Substitutions in a nanobody against a HicB family protein

A leucine on a helix of the target, a protein of a HicB family toxin-antitoxin system from Actinomycetes, lay among side chains from both CDR1 and CDR2 of the starting nanobody. All structures and binding outcomes here were computed, and none came from an assay.

Target sequence: MSKTYTVSITRDGKWWMIAVPELDALTQARRIDDVATAAKELIALETGVSLADVEIEQHIELEPGGEDLAARVADIKAQRARLSEEEARVKASTEAFAKQLAGAHVPVRDIGSLLGVTFQRASQLVNN

Starting nanobody: DVQLVESGGGLVQAGGSLRLSCAASGFTFNKKAMYWGRQAPGKGREWVSGISWNGDQTAYASSVKGRFTISRDNAKNTLYLQMNNLKPEDTALYYCARGARLRPGDGYWGQGTQVTVSS

Structure prediction before any mutation:
């Protein structure tokens, strides 16, 4: 089983400071997008575990000892994913209905009005 | 007694090369990851590069990737940093460390070797 390392991430000036308490190790990154890579590289170097096998759990704090923001970030991402799924379902239903209307010889202009979309969007839906 | 002694620094023109060495004693060198860090005047310490105990894995700060190469010779208890295409922003006191620590006292660091890159 792979081991998951806890990584504590804090802001210090223009740096994201990256701590791995279990290893008593510390590194840094400029960009939040680079933090996971920097943390995994640090752990791989310290433990000898291959970089590809390193797993981490990030805890993001704006101040040392402050609120861990990771749960709030995860919740927002889950909400966005749910919204994306709902948008995909609505898009599929809209396409199916637009094609049904076109099959009944409803003009594309009127399909757009019925579906609440532009003429150009209705044309795309019908010709999909 | 852990000792880390850096050498190889100096004054060099931009675009030039230097090779830093770090002689280690007082611990089992071939069982420890080793790191290079640097500190420019008026700035905090910056992590530069690291290498696993057997040399199989290396990592670099984005500012030095492609220009710097870390290596080690476990038979000689020596850590190296080959620095190519040096830039004025590379000017700093360079130090090696046992352990990935940015502050002194938690990982043993040497006294450093000065690298000055002129334009």
């Amino acid at each position: 089983m792979s081991k998951t390392y806890t990584v504590s991430i804090t802001r210090d000036g223009k740096w994201w400071m990256i701590a791995v308490p279990e290893l008593d190790a510390l590194t840094q990154a400029r960009r939040i997008d680079d933090v996971a890579t920097a943390a995994k590289e640090l752990i791989a170097l310290e433990t000898g575990v291959s970089l590809a096998d390193v797993e981490i759990e990030q805890h993001i704090e704006l101040e040392p000892g402050g609120e861990d923001l990771a749960a709030r970030v995860a919740d927002i991402k889950a909400q966005r994913a749910r919204l994306s799924e709902e948008e995909a379902r609505v898009k599929a239903s809209t396409e199916a209905f637009a094609k049904q209307l076109a099959g009944a010889h409803v003009p594309v202009r009127d399909i757009g009005s019925l579906l609440g979309v532009t003429f150009q969007r209705a044309s795309q839906l019908v010709n999909n | 007694d852990v000792q880390l002694v850096e050498s190889g620094g100096g004054l060099v023109q931009a675009g030039g090369s230097l090779r830093l060495s770090c002689a280690a004693s007082g611990f089992t060198f071939n069982k420890k990851a080793m790191y290079w860090g640097r500190q420019a005047p008026g700035k905090g310490r910056e992590w530069v590069s690291g290498i696993s105990w057997n040399g199989d894995q290396t990592a670099y700060a984005s500012s030095v990737k492609g220009r710097f190469t870390i290596s080690r010779d476990n038979a000689k208890n020596t850590l190296y940093l080959q620095m190519n295409n040096l830039k004025p922003e590379d000017t700093a006191l360079y130090y090696c460390a046992r352990g990935a620590r940015l502050r002194p006292g938690d990982g043993y660091w040497g006294q450093g070797t000065q690298v000055t890159v002129s334009s």

That leucine was L45, counting sequentially along each chain rather than by an antibody scheme. Binder A33, Y35 and S52 rested against it, while binder A59 met target E41 and binder Q57 reached the backbone just past the helix. CDR3 and framework W47 lay along the target strand from D24 to Q28. Each mutant was made from the working design, meaning the best one up to that point.

Upon substitution of A to L at position 33 in CDR1, the complex was predicted to form far less readily. The alanine had sat against target L45 and E46, and the mutant could not be placed reliably on the target. There was probably room for a methyl group against the helix, but not for a branched side chain. A33 stayed.

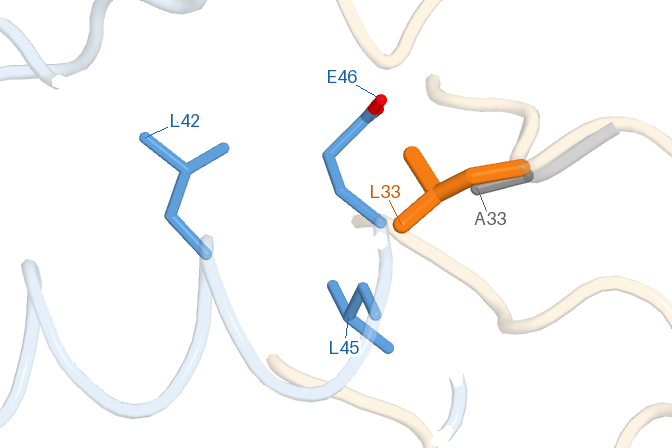
A to L at position 33, overlaid on the earlier pose, with the old side chain in gray, the new one in orange, and target L42, L45 and E46 in blue. Dashes in these pictures mark polar contacts in a single prediction; the text counts only contacts that most of the models share.

The computed outcome of G to A at position 50 in CDR2 was a large loss in engagement of the target. The glycine had only grazed target L45, yet alanine left the binding mode uncertain. Having no side chain may have been what let this part of the binder approach the helix, and glycine was kept.

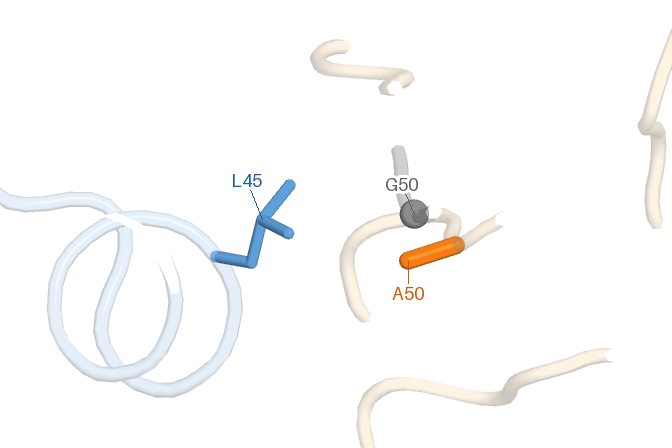
G to A at position 50, beside target L45.

Modelling placed Y to K at position 35 in CDR1 far below the working design. The tyrosine had lain against target L42, L45 and E46 and hydrogen bonded to E46. Lysine could in principle pair with that glutamate, but no dependable complex emerged, suggesting that charge could not replace the broad ring. The mutant was dropped.

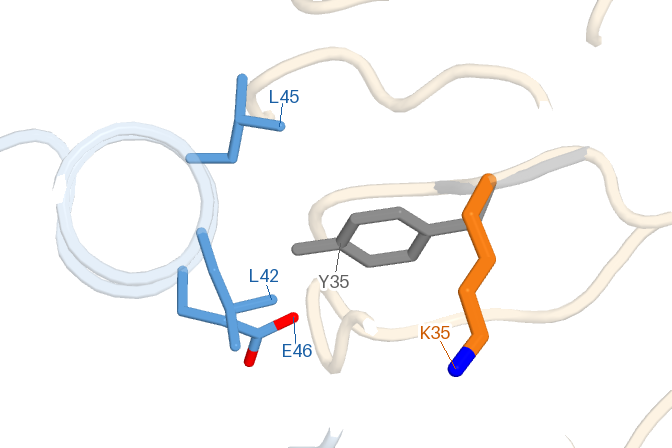
Y to K at position 35, overlaid on the earlier pose with target L42, L45 and E46.

With Y to N at position 35 engineered in, the nanobody was expected to be a far looser partner. Asparagine can donate a hydrogen bond, but it was probably too short to reach target E46 or cover L42 and L45. Like lysine, it gave no clear placement, so the tyrosine remained.

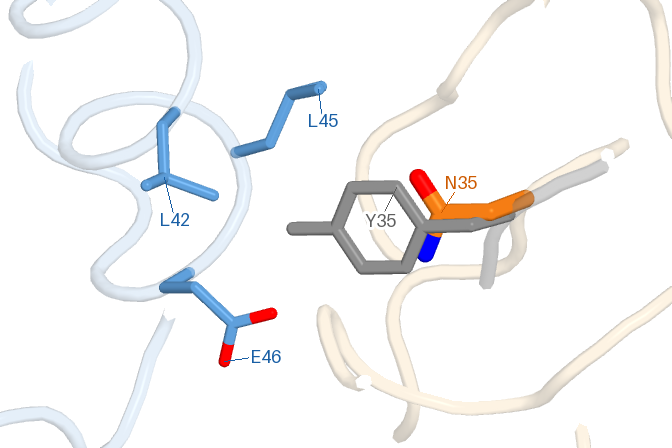
Y to N at position 35, with target L42, L45 and E46.

I to W at position 51 in CDR2 was predicted to make binding much weaker. The isoleucine had made only glancing contact with target L45, and the mutant had no trustworthy docked structure. This position usually points into the nanobody's own core, so a bulky indole may have distorted CDR2. I51 was retained.

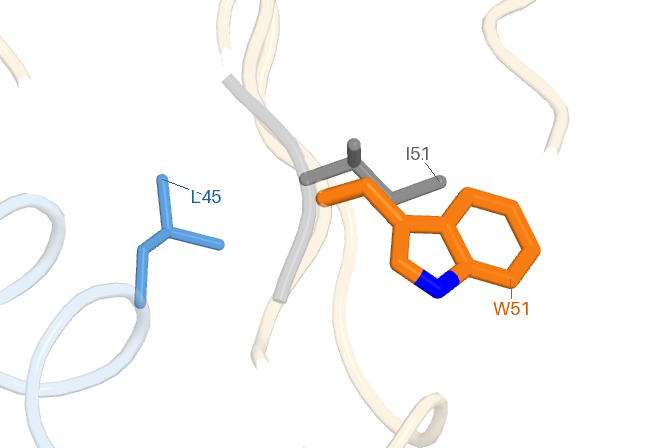
I to W at position 51, near target L45.

Upon substitution of Q to N at position 57 in CDR2, the modelled complex formed less readily. The glutamine had hydrogen bonded to the backbone of target V49 and L51. Asparagine carries the same amide on a chain one carbon shorter and may have fallen short, though its placement was too uncertain to tell. It was not adopted.

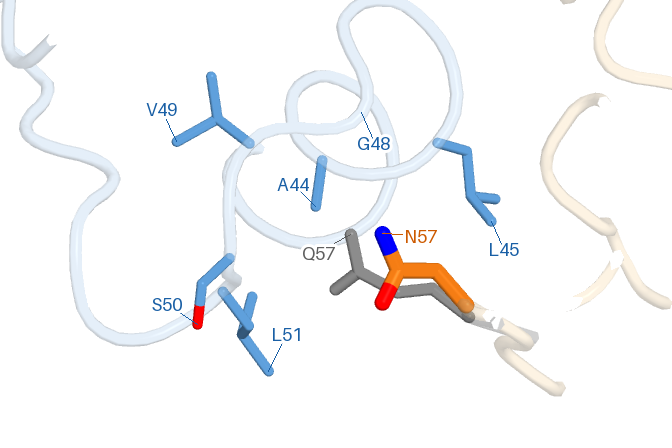
Q to N at position 57, with target residues including V49, S50 and L51.

For Q to L at position 57, the predicted outcome was a loss of engagement. A leucine side chain cannot hydrogen bond to the backbone of target V49 and L51, and it apparently offered too little packing in exchange. Its contacts could not be assigned with confidence, and Q57 stayed.

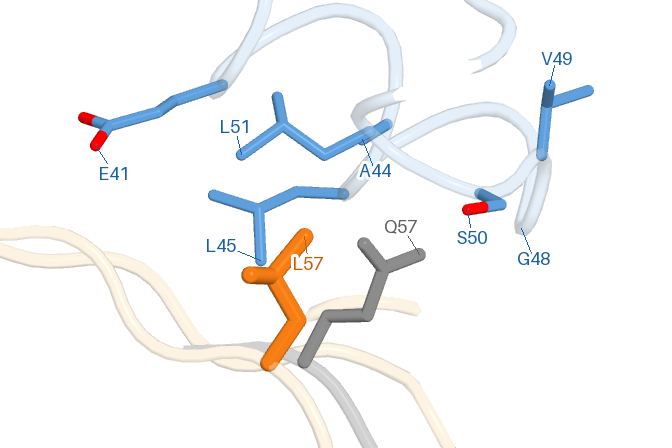
Q to L at position 57, with target residues including A44, L45, V49 and L51.

The calculations put R to V at position 101 in CDR3 above the working design. The arginine had formed a salt bridge with target D24, whereas valine made no lasting contact, but neighbouring binder L102 gained packing against target T27. Valine favors an extended backbone and may have settled the loop along the target strand, outweighing the lost ion pair. This mutant became the working design.

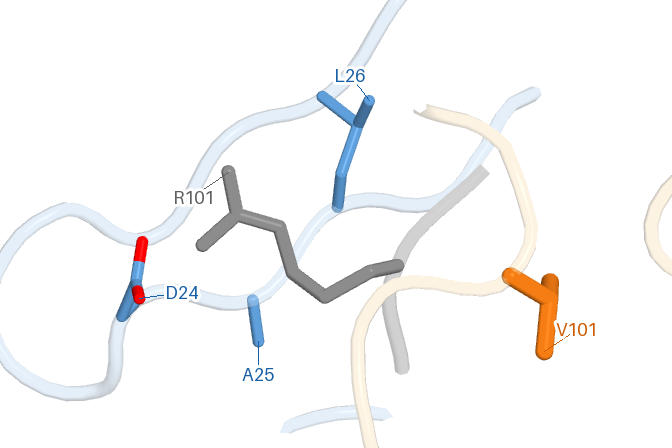
R to V at position 101, with target D24, A25 and L26.

Carrying A to K at position 59 in CDR2, the nanobody was predicted to be a much looser partner. The alanine had rested on target E41. Although lysine offered a complementary charge, the mutant found no convincing position on the target, probably because the gap was too narrow for it. Alanine was kept.

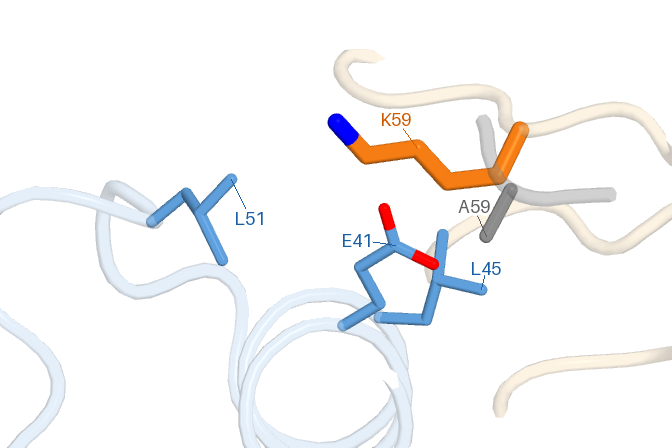
A to K at position 59, with target E41, L45 and L51.

In the prediction, N to D at position 54 in CDR2 left binding about the same. Neither residue held a contact with the target, which plausibly explained why the added charge mattered little. Elsewhere, binder W47 picked up target T27 and binder L102 picked up target M17, without evident benefit. The substitution was not carried forward.

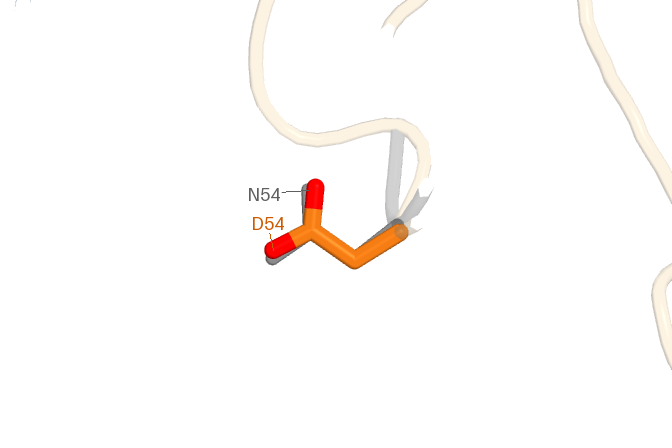
N to D at position 54, with no target residue near enough to be shown.

Upon substitution of Q to F at position 57, the complex was computed to form about as readily. Glutamine's hydrogen bonds to the target backbone and its contact with S50 gave way to ring packing against target E41, A44, L45 and L51, while binder S52 lost touch with L45. The broad ring seemed to repay the lost bonds as leucine had not. With no net gain, the working design kept glutamine.

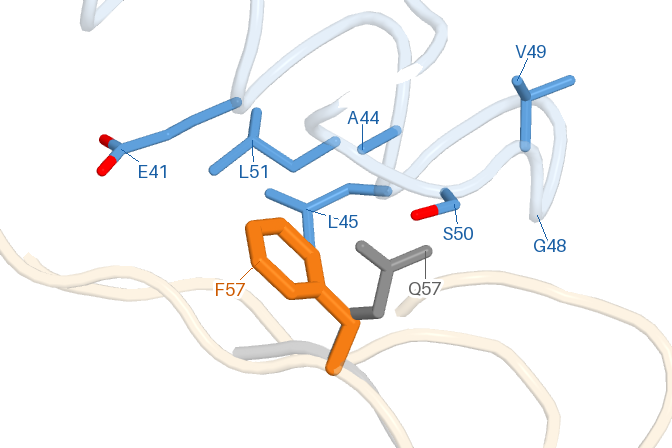
Q to F at position 57, with target residues including E41, A44, L45 and L51.

The modelled result of L to G at position 102 in CDR3 was a large loss of engagement. The leucine had spanned target L26, T27 and Q28, and glycine maintained no contact at all. Removing the side chain likely cost a nonpolar anchor on the strand and may also have loosened the loop. L102 stayed.

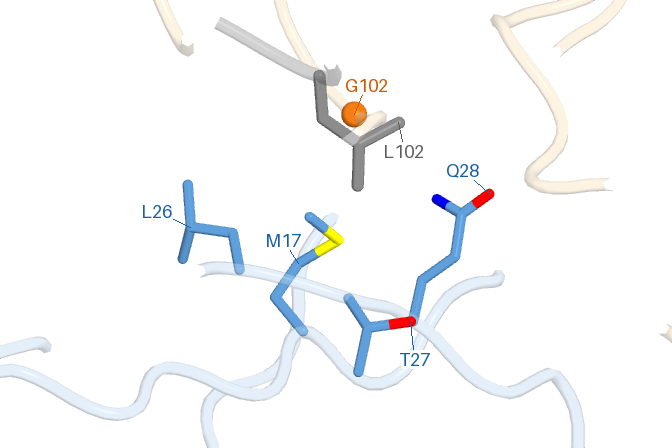
L to G at position 102, with target M17, L26, T27 and Q28.

A mutant combining F to D at position 29 in CDR1 with D to H at position 106 in CDR3 was predicted to rank above the working design. Position 29 had no stable target contact before or after. At 106, where aspartate had also had none, histidine hydrogen bonded to target D24, and binder W47 gained contact with target T27. Replacing an acid near D24 with a hydrogen bond donor made chemical sense, but neither substitution was tried alone, so the credit could not be divided. Both were carried forward.

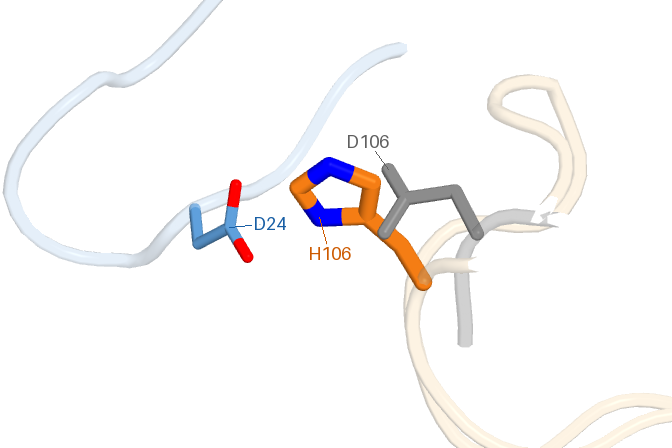
D to H at position 106, with target D24.

With A to N at position 59 built in, the target was expected to find the nanobody a far looser partner. Alanine's packing on target E41 was replaced by no well-defined arrangement. Since neutral asparagine fared badly, as charged lysine had, size seemed the likelier problem, and A59 remained.

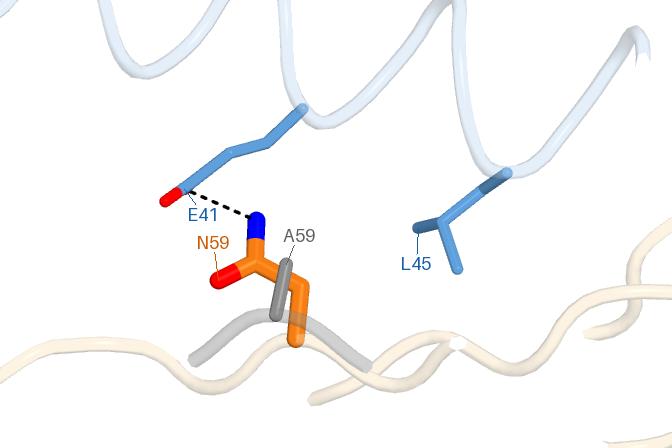
A to N at position 59, with target E41 and L45.

A to D at position 100 in CDR3 was predicted to make binding stronger. In the starting design the alanine had packed against target A25 and L42 and shared a backbone hydrogen bond with L26, but by this stage it only brushed D24. Aspartate lightly touched target D24, A25 and L26, and binder H106 added packing against D24. These contacts did not readily explain a gain from placing one acid near another, though a small shift of the loop was possible. The substitution joined the working design.

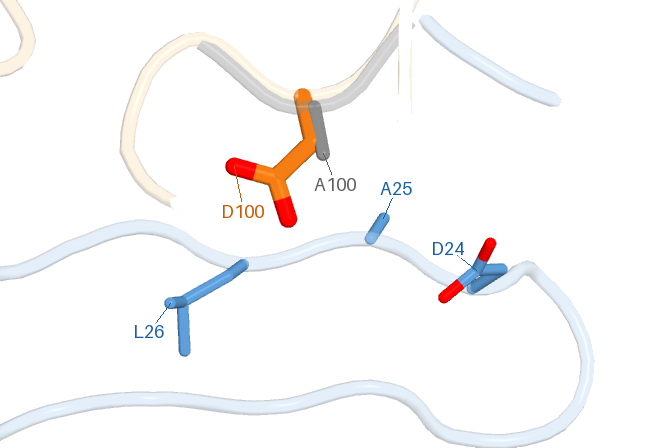
A to D at position 100, with target D24, A25 and L26.

Upon substitution of G to E at position 50, the predicted complex formed far less readily. Glycine had just reached target L45, and the glutamate mutant could not be positioned with confidence. Repulsion from target E41 may have contributed, but crowding would account for both this result and the one with alanine. Glycine was retained.

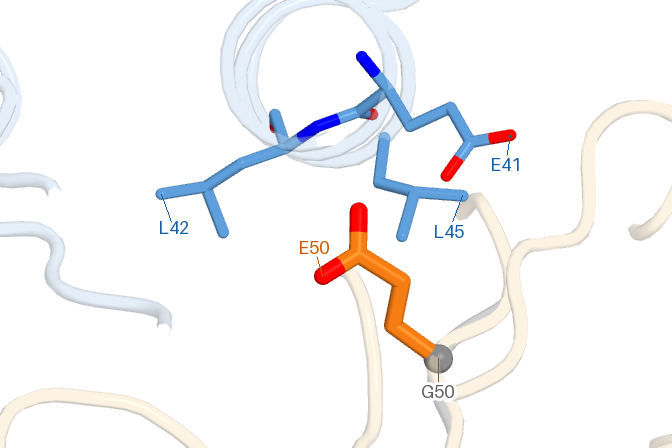
G to E at position 50, overlaid on the earlier pose with target E41, L42 and L45.

The best design overall carried F to D at position 29, A to D at position 100, R to V at position 101 and D to H at position 106. It was predicted to bind far better than the start, and its interface was modelled with confidence.

Final nanobody: DVQLVESGGGLVQAGGSLRLSCAASGFTDNKKAMYWGRQAPGKGREWVSGISWNGDQTAYASSVKGRFTISRDNAKNTLYLQMNNLKPEDTALYYCARGDVLRPGHGYWGQGTQVTVSS

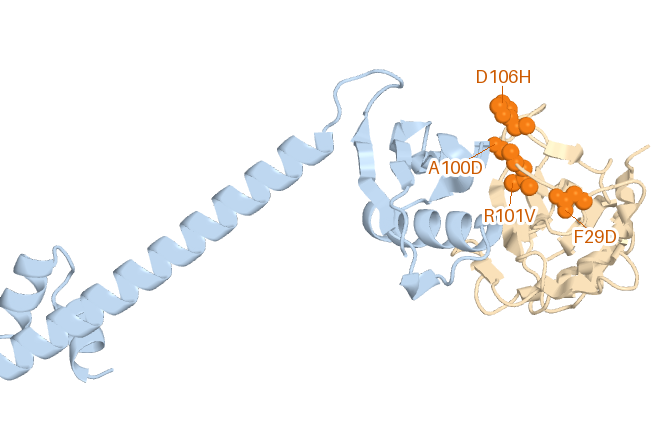
The whole final complex, with the target in pale blue, the binder in pale orange and the side chains that differ from the start as orange spheres.

Against the target helix around L45, the predictions favored a close fit: tyrosine at binder position 35 to cover the leucines and hydrogen bond to target E46, alanine at 33 and 59, and glycine at 50, with binder I51 and S52 alongside. Position 57 suited either a glutamine reaching the target backbone at V49 and L51 or, about equally, a phenylalanine lying on the helix.

Along the target strand, they favored leucine at binder position 102 across L26 to Q28, valine over arginine at 101, and aspartate over alanine at 100. In the final model, target D24 formed a salt bridge with binder R103 and a hydrogen bond with binder H106, which was introduced only together with D29. Framework residues that were never varied also took part, with binder W47 packing against target T27 and Q28 and making a backbone hydrogen bond to Q28, and the binder's own E46 resting on target W15. The changes to avoid, on these predictions, were larger side chains at binder positions 33, 50, 51 and 59, loss of the ring at 35 or the leucine at 102, asparagine or leucine at 57, and lysines set against the helix's glutamates at the expense of fit.